The binder covered a patch on Oxidation resistance protein 1 from Nosema made up of a short helical stretch, the loop after it, and residues near both ends of the chain. This surface mixed charged side chains with an exposed leucine and tyrosine.

Target sequence: MLPDLKTHKIKLICAEGDYKQTILTRDIVYQIRKALDLRYKYSPVWRLMFSTYINGYSYSTMLSTFTSTVGRGPYLLIAQVLNKYYGVYFEEPLEVSLQPFGMRKKFLFKIENGNIKVTNLDPVLDQIVCSEEYLSFGYNKGGYKFLIDKSLMKIEVEEVETVEYLEIYSIEE

Starting binder, a 71-residue minibinder: GDEDFKKLFNLEEFDKYFDPDDPEDRAIYALYVRVSRLYDANGGNGRDPELRRLAAELRRLIEAMIARRKQ

Folding the sequences together gives this model.
């Protein structure tokens, strides 16, 4: 069934103004919404917390958005690699920590050729590692399933690839 | 937990027929989000009287919306 135009509408809120350079398209939003729990699927507002286009490729700036009192999640991190999109849904704010963390729902997704593939992470066993040097998801017994280094240009999911754009959204009520 | 809470409502049919641009549907969805949050805040206690009252109202509204859309 082709998606109804109504199901693709979201309101993007951006503190920095010009959001026309978002990597989100109507189809990408639709694909992500299919993977969301009903509680968040039809949220009318996605807040842009960070964009490499708007904010630059700054890891520290990206992390600083999570110390703000706005954008309480859940969160979507989306990286564009050519015509592919790698992303993470997660529910805990990111902060640099010496210990792996995260006990709430998380999943990875990949959008390629108009199709989404979801990899569910175990809420307890598949943790977040956020260091001064990199951010990773799916950390379990020394391994990980998703990593982006502090340059925000190098991602490793299946293989090492170059990120063109990265955005983080908070799904609002 | 959260999956037991979801079984209280016909969410699959709600999702199927939900019109995100319809103000009445939006109000029902907002109530679902609110009830879901109260359930989480109450430690998953489904016996709370206020939560039960809101859940019963929500169930009625969801079923009415589904019935309306099937006509």
């Amino acid at each position: 069934m082709l998606p109804d135009l109504k199901t693709h509408k979201i309101k993007l809120i951006c503190a920095e103004g010009d959001y026309k350079q978002t990597i989100l398209t109507r189809d990408i939003v639709y694909q992500i919404r299919k993977a969301l729990d009903l509680r968040y699927k039809y949220s009318p507002v996605w807040r842009l917390m960070f964009s490499t286009y708007i904010n630059g490729y700054s890891y520290s700036t990206m992390l600083s958005t999570f110390t703000s009192t706005v954008g309480r999640g859940p969160y979507l991190l989306i990286a564009q690699v050519l015509n592919k999109y790698y992303g993470v849904y997660f529910e805990e704010p990111l902060e640099v920590s010496l210990q792996p963390f995260g006990m709430r729902k998380k999943f990875l997704f990949k959008i390629e050729n108009g199709n989404i593939k979801v990899t569910n992470l175990d809420p307890v066993l598949d943790q977040i590692v956020c260091s001064e040097e990199y951010l990773s998801f799916g950390y379990n017994k020394g391994g990980y399933k998703f990593l982006i280094d502090k340059s925000l240009m190098k991602i490793e999911v299946e293989e090492v690839e170059t990120v063109e754009y990265l955005e983080i959204y908070s799904i609002e009520e | 937990g959260d999956e037991d809470f979801k079984k209280l409502f016909n969410l699959e049919e709600f999702d199927k027929y939900f019109d995100p641009d319809d103000p009445e549907d939006r109000a029902i969805y907002a109530l679902y989000v609110r009830v879901s949050r109260l359930y989480d805040a109450n430690g998953g206690n489904g016996r709370d009287p206020e939560l039960r009252r809101l859940a019963a109202e929500l169930r009625r509204l969801i079923e009415a919306m589904i019935a309306r859309r099937k006509q």

The binder met the patch with its first two helices and nearby loops. All structures and binding outcomes here were computed predictions, not measurements. Substitutions always refer to the binder, and each mutant was compared with its parent, the best design up to that point.

## Mutant 1: F14A, Y29F

F14 in helix 1 had packed on target L38. Y29 in helix 2 had packed on target L38 and Y42 and hydrogen-bonded to the backbone of L38, R39 and Y42. The mutant was predicted to bind far worse, with no reliable pose. Alanine removed a whole ring and phenylalanine a hydroxyl, so lost packing, lost hydrogen bonds or both could have been responsible.

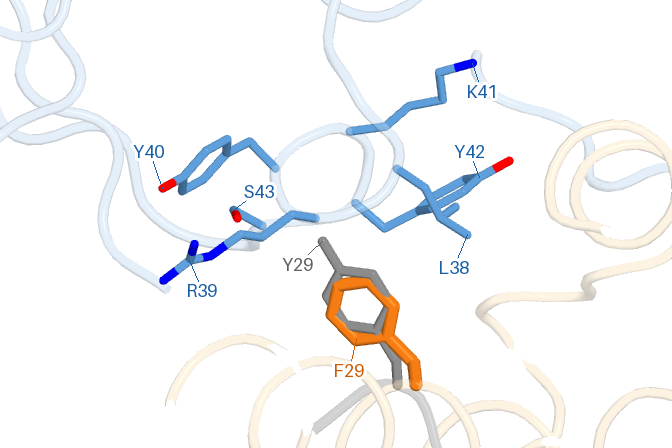
Y29F near target L38, R39 and Y42, with the old side chain gray, the new one orange and target residues blue. Here and below, any dashes link polar atoms that lie close in one sampled model; a bond that most other predictions lack is treated as absent in the text.

## Mutant 2: D15Y, R26M

D15 in helix 1 had formed a salt bridge with target K41, hydrogen-bonded to Y42 and packed on L38 and Y42. R26 in helix 2 had hydrogen-bonded to the target's Y42 backbone. The modelled interface deteriorated sharply, leaving the binder's position uncertain. Tyrosine lacks aspartate's charge and methionine cannot donate a side-chain hydrogen bond, so two polar anchors probably went at once.

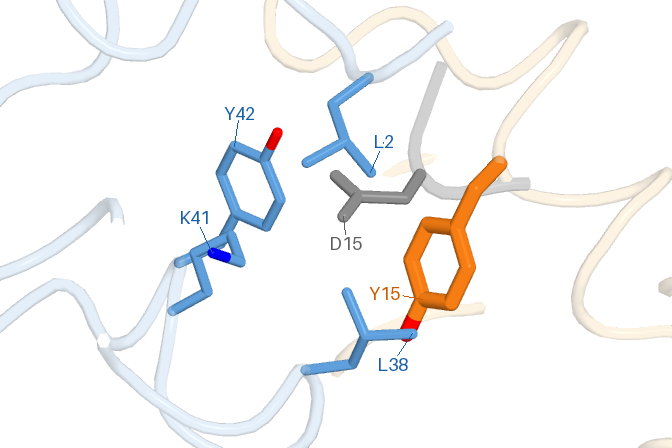
D15Y beside target L38, K41 and Y42.

## Mutant 3: R26V, Y29W, R37Y

R26 and Y29 had both bonded to the target backbone, while R37 in helix 2 had formed a salt bridge with target E173, close to the like-charged R39. The calculation strongly disfavored this mutant.

The pose shifted, and V26 made no lasting contact. W29 packed on target L38, Y42, S43 and P44 but kept only the backbone bond to L38. Binder Y37 and V33 packed on target R39, while D15 stopped packing on L38. The added packing apparently could not replace the lost polar contacts.

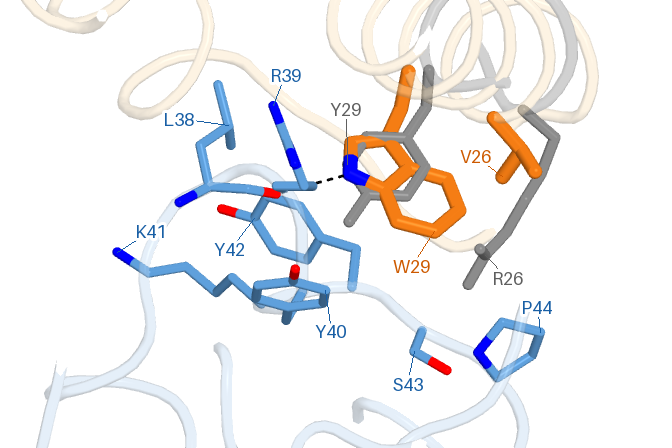
Y29W and R26V near target L38, Y42, S43 and P44.

## Mutant 4: D15Y, D40Q

D15 had paired with target K41, and D40 in helix 2 with target R39. The result was a much poorer predicted binder that could not be placed with confidence. Both acids had faced positive charges, so neutralizing them plausibly cost two salt bridges, and tyrosine may also have been too bulky.

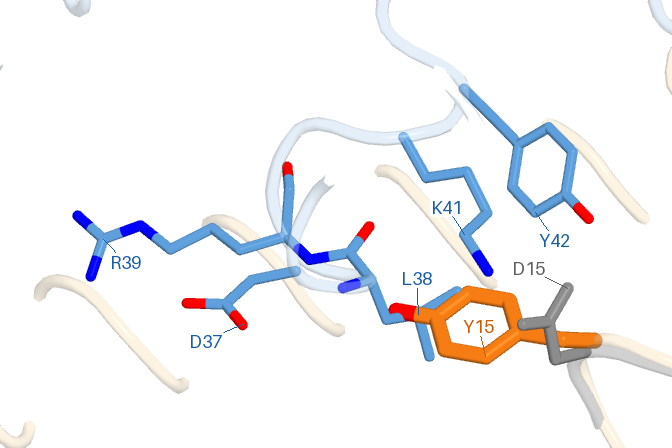
D15Y, laid onto the earlier design's pose, near target L38, K41 and Y42.

## Mutant 5: D21S, R37K, D40F

Loop residue D21 had only grazed target K6, while R37 and D40 had formed salt bridges with target E173 and R39, respectively. Predicted binding was far worse, and no dependable pose emerged. Lysine preserved the charge at 37, making the swap of an acid for a hydrophobic ring at 40 the likeliest culprit, though it was not tested alone.

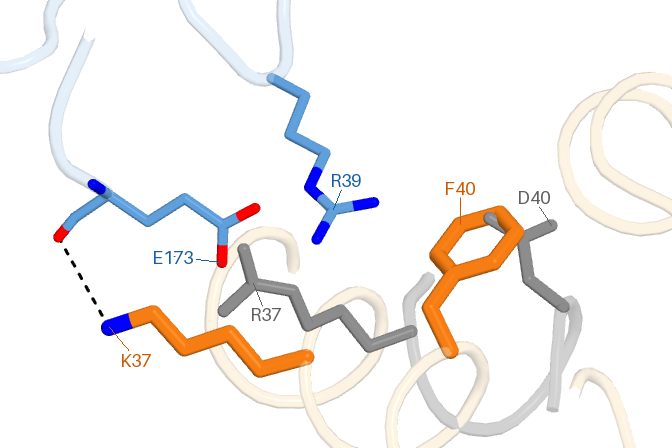
R37K and D40F near target R39 and E173.

## Mutant 6: L11E, R26Y

L11 in helix 1 had packed on target L38, and R26 had bonded to the target's Y42 backbone. The modelled interface improved, and this mutant became the parent.

E11 and Y26 each kept the old contact. Binder P20 gained packing on target Y42 as D15 lost it, and the salt bridge from binder K6 to target D37 disappeared. Tyrosine could still donate a hydrogen bond, with a stiffer side chain than arginine. Both substitutions also made the binder more negative, which may have suited this lysine- and arginine-bearing patch.

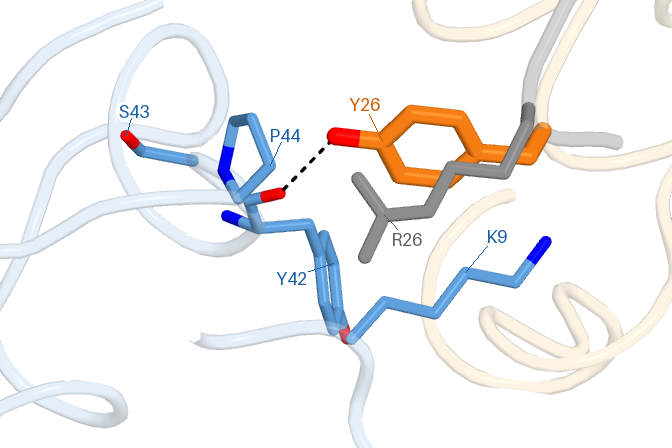
R26Y beside target Y42, S43 and P44.

## Mutant 7: F9M, Y32I

Loop residue F9 had packed on target L38, and Y32 in helix 2 on both L38 and R39. This pair was disfavored by the calculation. M9 still packed on L38, but I32 only brushed it and lost R39. A short, branched side chain probably could not span the two target residues as the ring had.

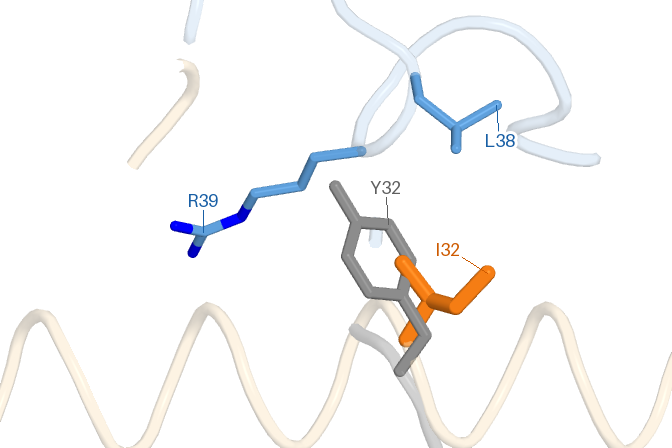
Y32I next to target L38 and R39.

## Mutant 8: D21E, R37E

D21 had packed on target T7, and R37 had paired with target E173 while sitting near R39. Predicted binding was essentially unchanged, so the parent stayed. E21 made only glancing contact with target T7, H8 and K9, and E37 with R39. The E173 salt bridge seemed dispensable, perhaps because losing it also relieved repulsion from R39.

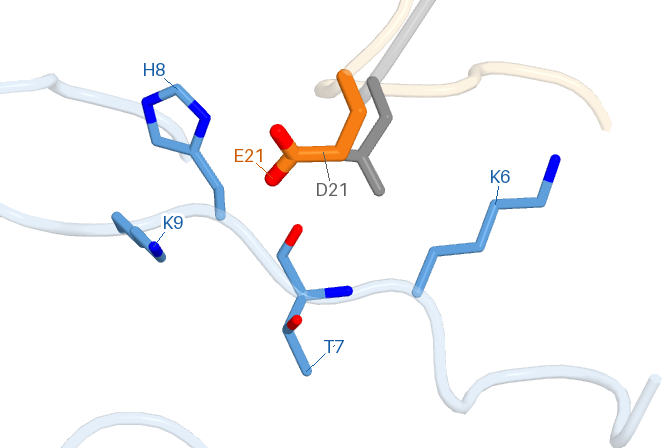
D21E alongside target K6, T7, H8 and K9.

## Mutant 9: Y32F, S36M

Y32 had packed on target L38 and R39, and S36 in helix 2 had touched and hydrogen-bonded to R39. The mutant was a better predicted binder and took over as parent.

F32 kept both contacts, and M36 packed on R39 without the hydrogen bond. Binder R37 no longer sat close to the charge of R39. Arginine has a long hydrocarbon stem, and covering it with nonpolar side chains may have been worth more than serine's bond, although the two substitutions were not separated.

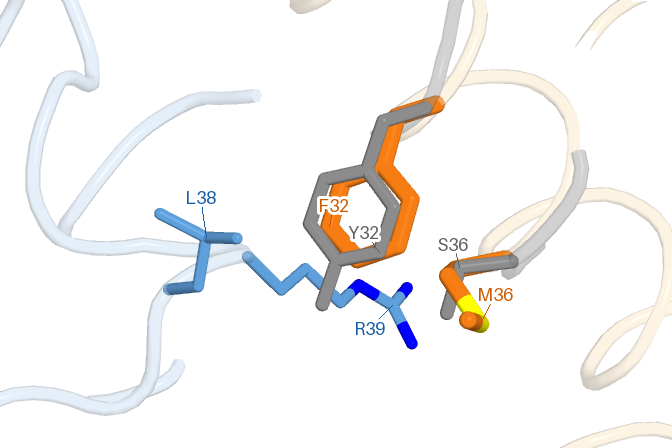
Y32F and S36M against target L38 and R39.

## Mutant 10: P20L, F32L, V33E

Loop residue P20 had packed on target H8 and Y42, F32 on L38 and R39, and V33 in helix 2 on E173. The modelled interface deteriorated badly, with no trustworthy pose. Each change offered a possible cause: a looser loop without proline, a missing ring at 32, or a new acid facing target E173.

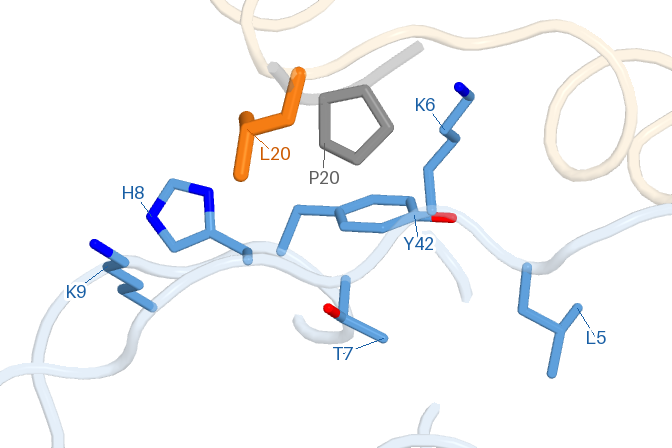
P20L near target K6, H8 and Y42.

## Mutant 11: Y29R, R37A

Y29 had supplied packing and backbone hydrogen bonds around target L38, R39 and Y42, whereas R37 now only skimmed R39 and E173. This mutant was predicted to bind much worse, and its placement was unresolved. With R37 contributing so little contact, suspicion fell on Y29R, which put a flexible positive side chain beside target R39 in place of a ring.

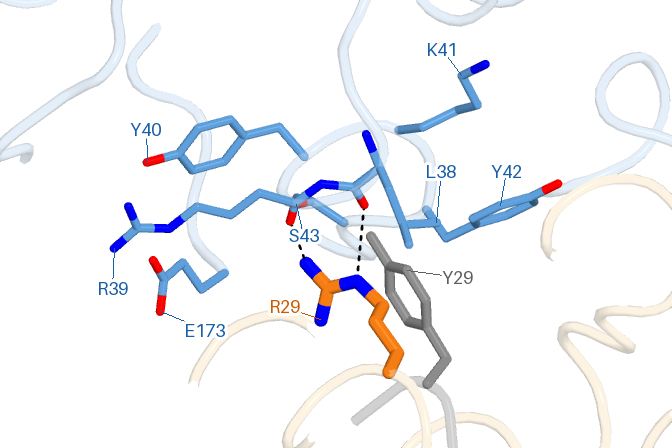
Y29R near target L38, R39 and Y42.

## Mutant 12: K6G, K7N, K16S

None of these binder lysines, K6 and K7 in a loop and K16 in helix 1, had held a lasting contact with the target. The calculation favored the mutant, which became the parent.

G6 and N7 made no regular contact either, S16 just reached target K6, and binder F9 regained packing on target L38. These small changes did not clearly explain the gain. Removing three positive charges may have reduced repulsion from the basic patch.

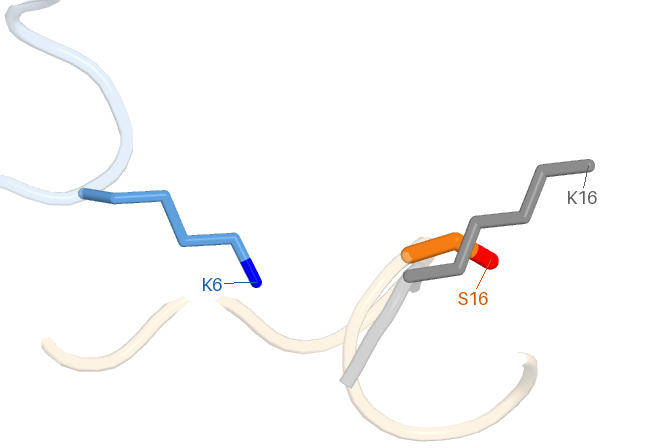
K16S near target K6.

## Mutant 13: E11P, Y29F

E11 had packed on target L38, and Y29 had bonded to the backbone of target L38, R39 and Y42. The mutant was a poorer predicted binder. P11 still packed on L38 and F29 on all three residues, but the hydrogen bonds were gone. That pointed to the tyrosine hydroxyl, though proline also removed a negative charge and may have disturbed helix 1.

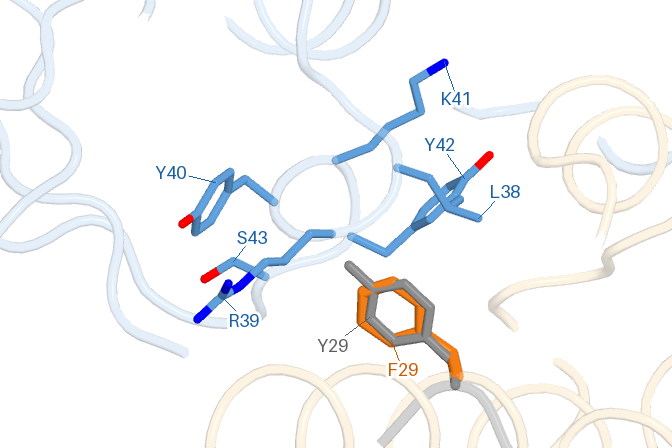
Y29F beside target L38, R39 and Y42.

## Mutant 14: F14W, P20L, F32N

F14 had packed on target L38, P20 on K6, H8 and Y42, and F32 on L38 and R39. The combination was heavily disfavored by the calculation and gave no convincing pose. Tryptophan may have crowded L38 while asparagine left it poorly covered, and the loop again lost its proline.

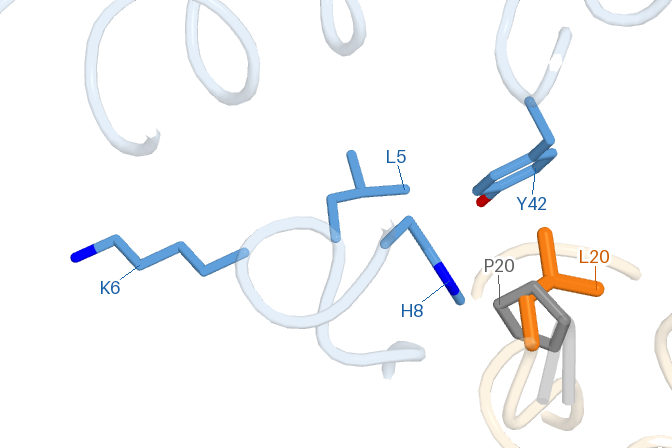
P20L among target L5, K6, H8 and Y42.

## Mutant 15: V33I, D40E

V33 had packed on target E173, and D40 had paired with target R39. The modelled interface deteriorated.

I33 packed on both R39 and E173, and E40 kept the salt bridge. Binder D21 gained contact with target T7, and R37 a salt bridge with E173. However, target K6 lost its backbone hydrogen bond and salt bridge with binder D15, as well as its packing with P20. The larger side chains may have nudged the binder away from that edge of the site.

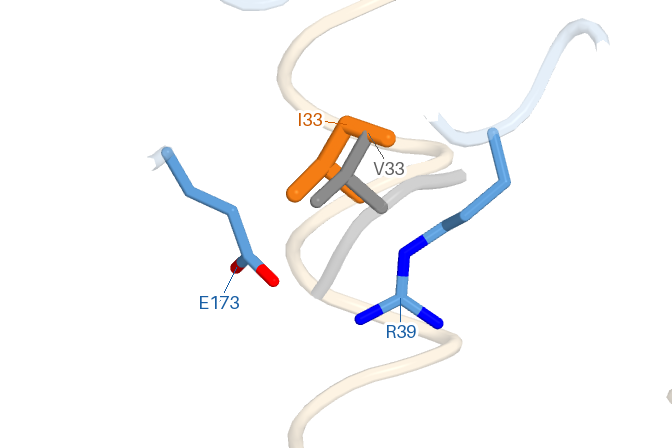
V33I between target R39 and E173.

## Mutant 16: F32L, R37I

F32 had packed on target L38 and R39, and R37 on E173. Binding was predicted to be far worse. I37 still touched E173, but L32 reached only L38. Binder D15 also lost both polar links to target K6 and its packing on L38. As with isoleucine at 32, the ring's absence left R39 less covered, which may have unsettled the wider interface.

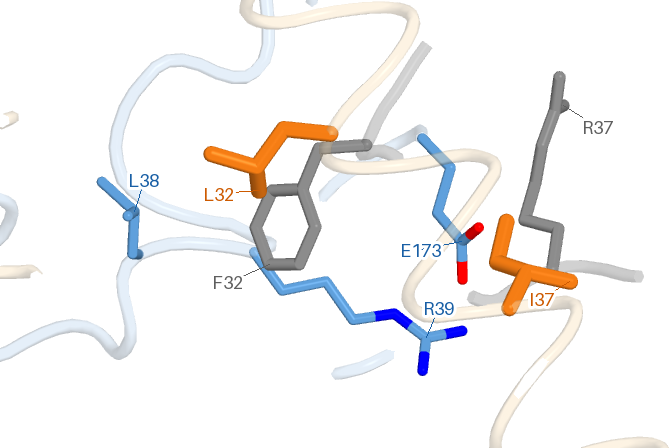
F32L and R37I near target L38, R39 and E173.

## What the predictions favor

The best design was mutant 12, carrying K6G, K7N, L11E, K16S, R26Y, Y32F and S36M. It had a confidently modelled interface and was predicted to bind far better than the starting design.

Final sequence: GDEDFGNLFNEEEFDSYFDPDDPEDYAIYALFVRVMRLYDANGGNGRDPELRRLAAELRRLIEAMIARRKQ

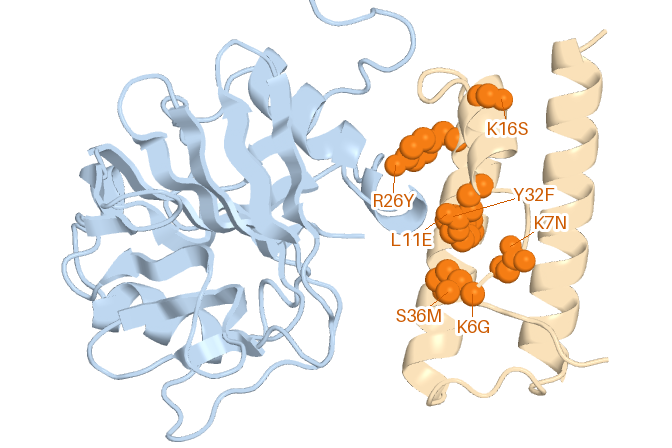
The final complex, with the target pale blue, the binder pale orange and side chains that differ from the start as orange spheres.

Every mutant combined substitutions, so preferences at single positions remained inferences. The predictions favored enclosing target L38 with the binder's F9, F14, Y29 and F32. Position 29 appeared to need tyrosine, for both its ring and its bonds to the target backbone. Position 32 appeared to need an aromatic ring spanning L38 and R39, with methionine at 36 packing on the latter. Around target Y42 and H8, the favored arrangement had proline at 20 and a hydrogen-bond donor, tyrosine, at 26.

The calculation also favored short acids facing the target's positive charges, D15 at K6 and K41 and D40 at R39, along with fewer spare lysines on the binder. The salt bridge from position 37 to target E173 looked optional. The changes to avoid, on these predictions, were neutralizing D15 or D40, replacing Y29 or P20, losing the ring at 32, resizing F14, and enlarging positions 33 and 40 together.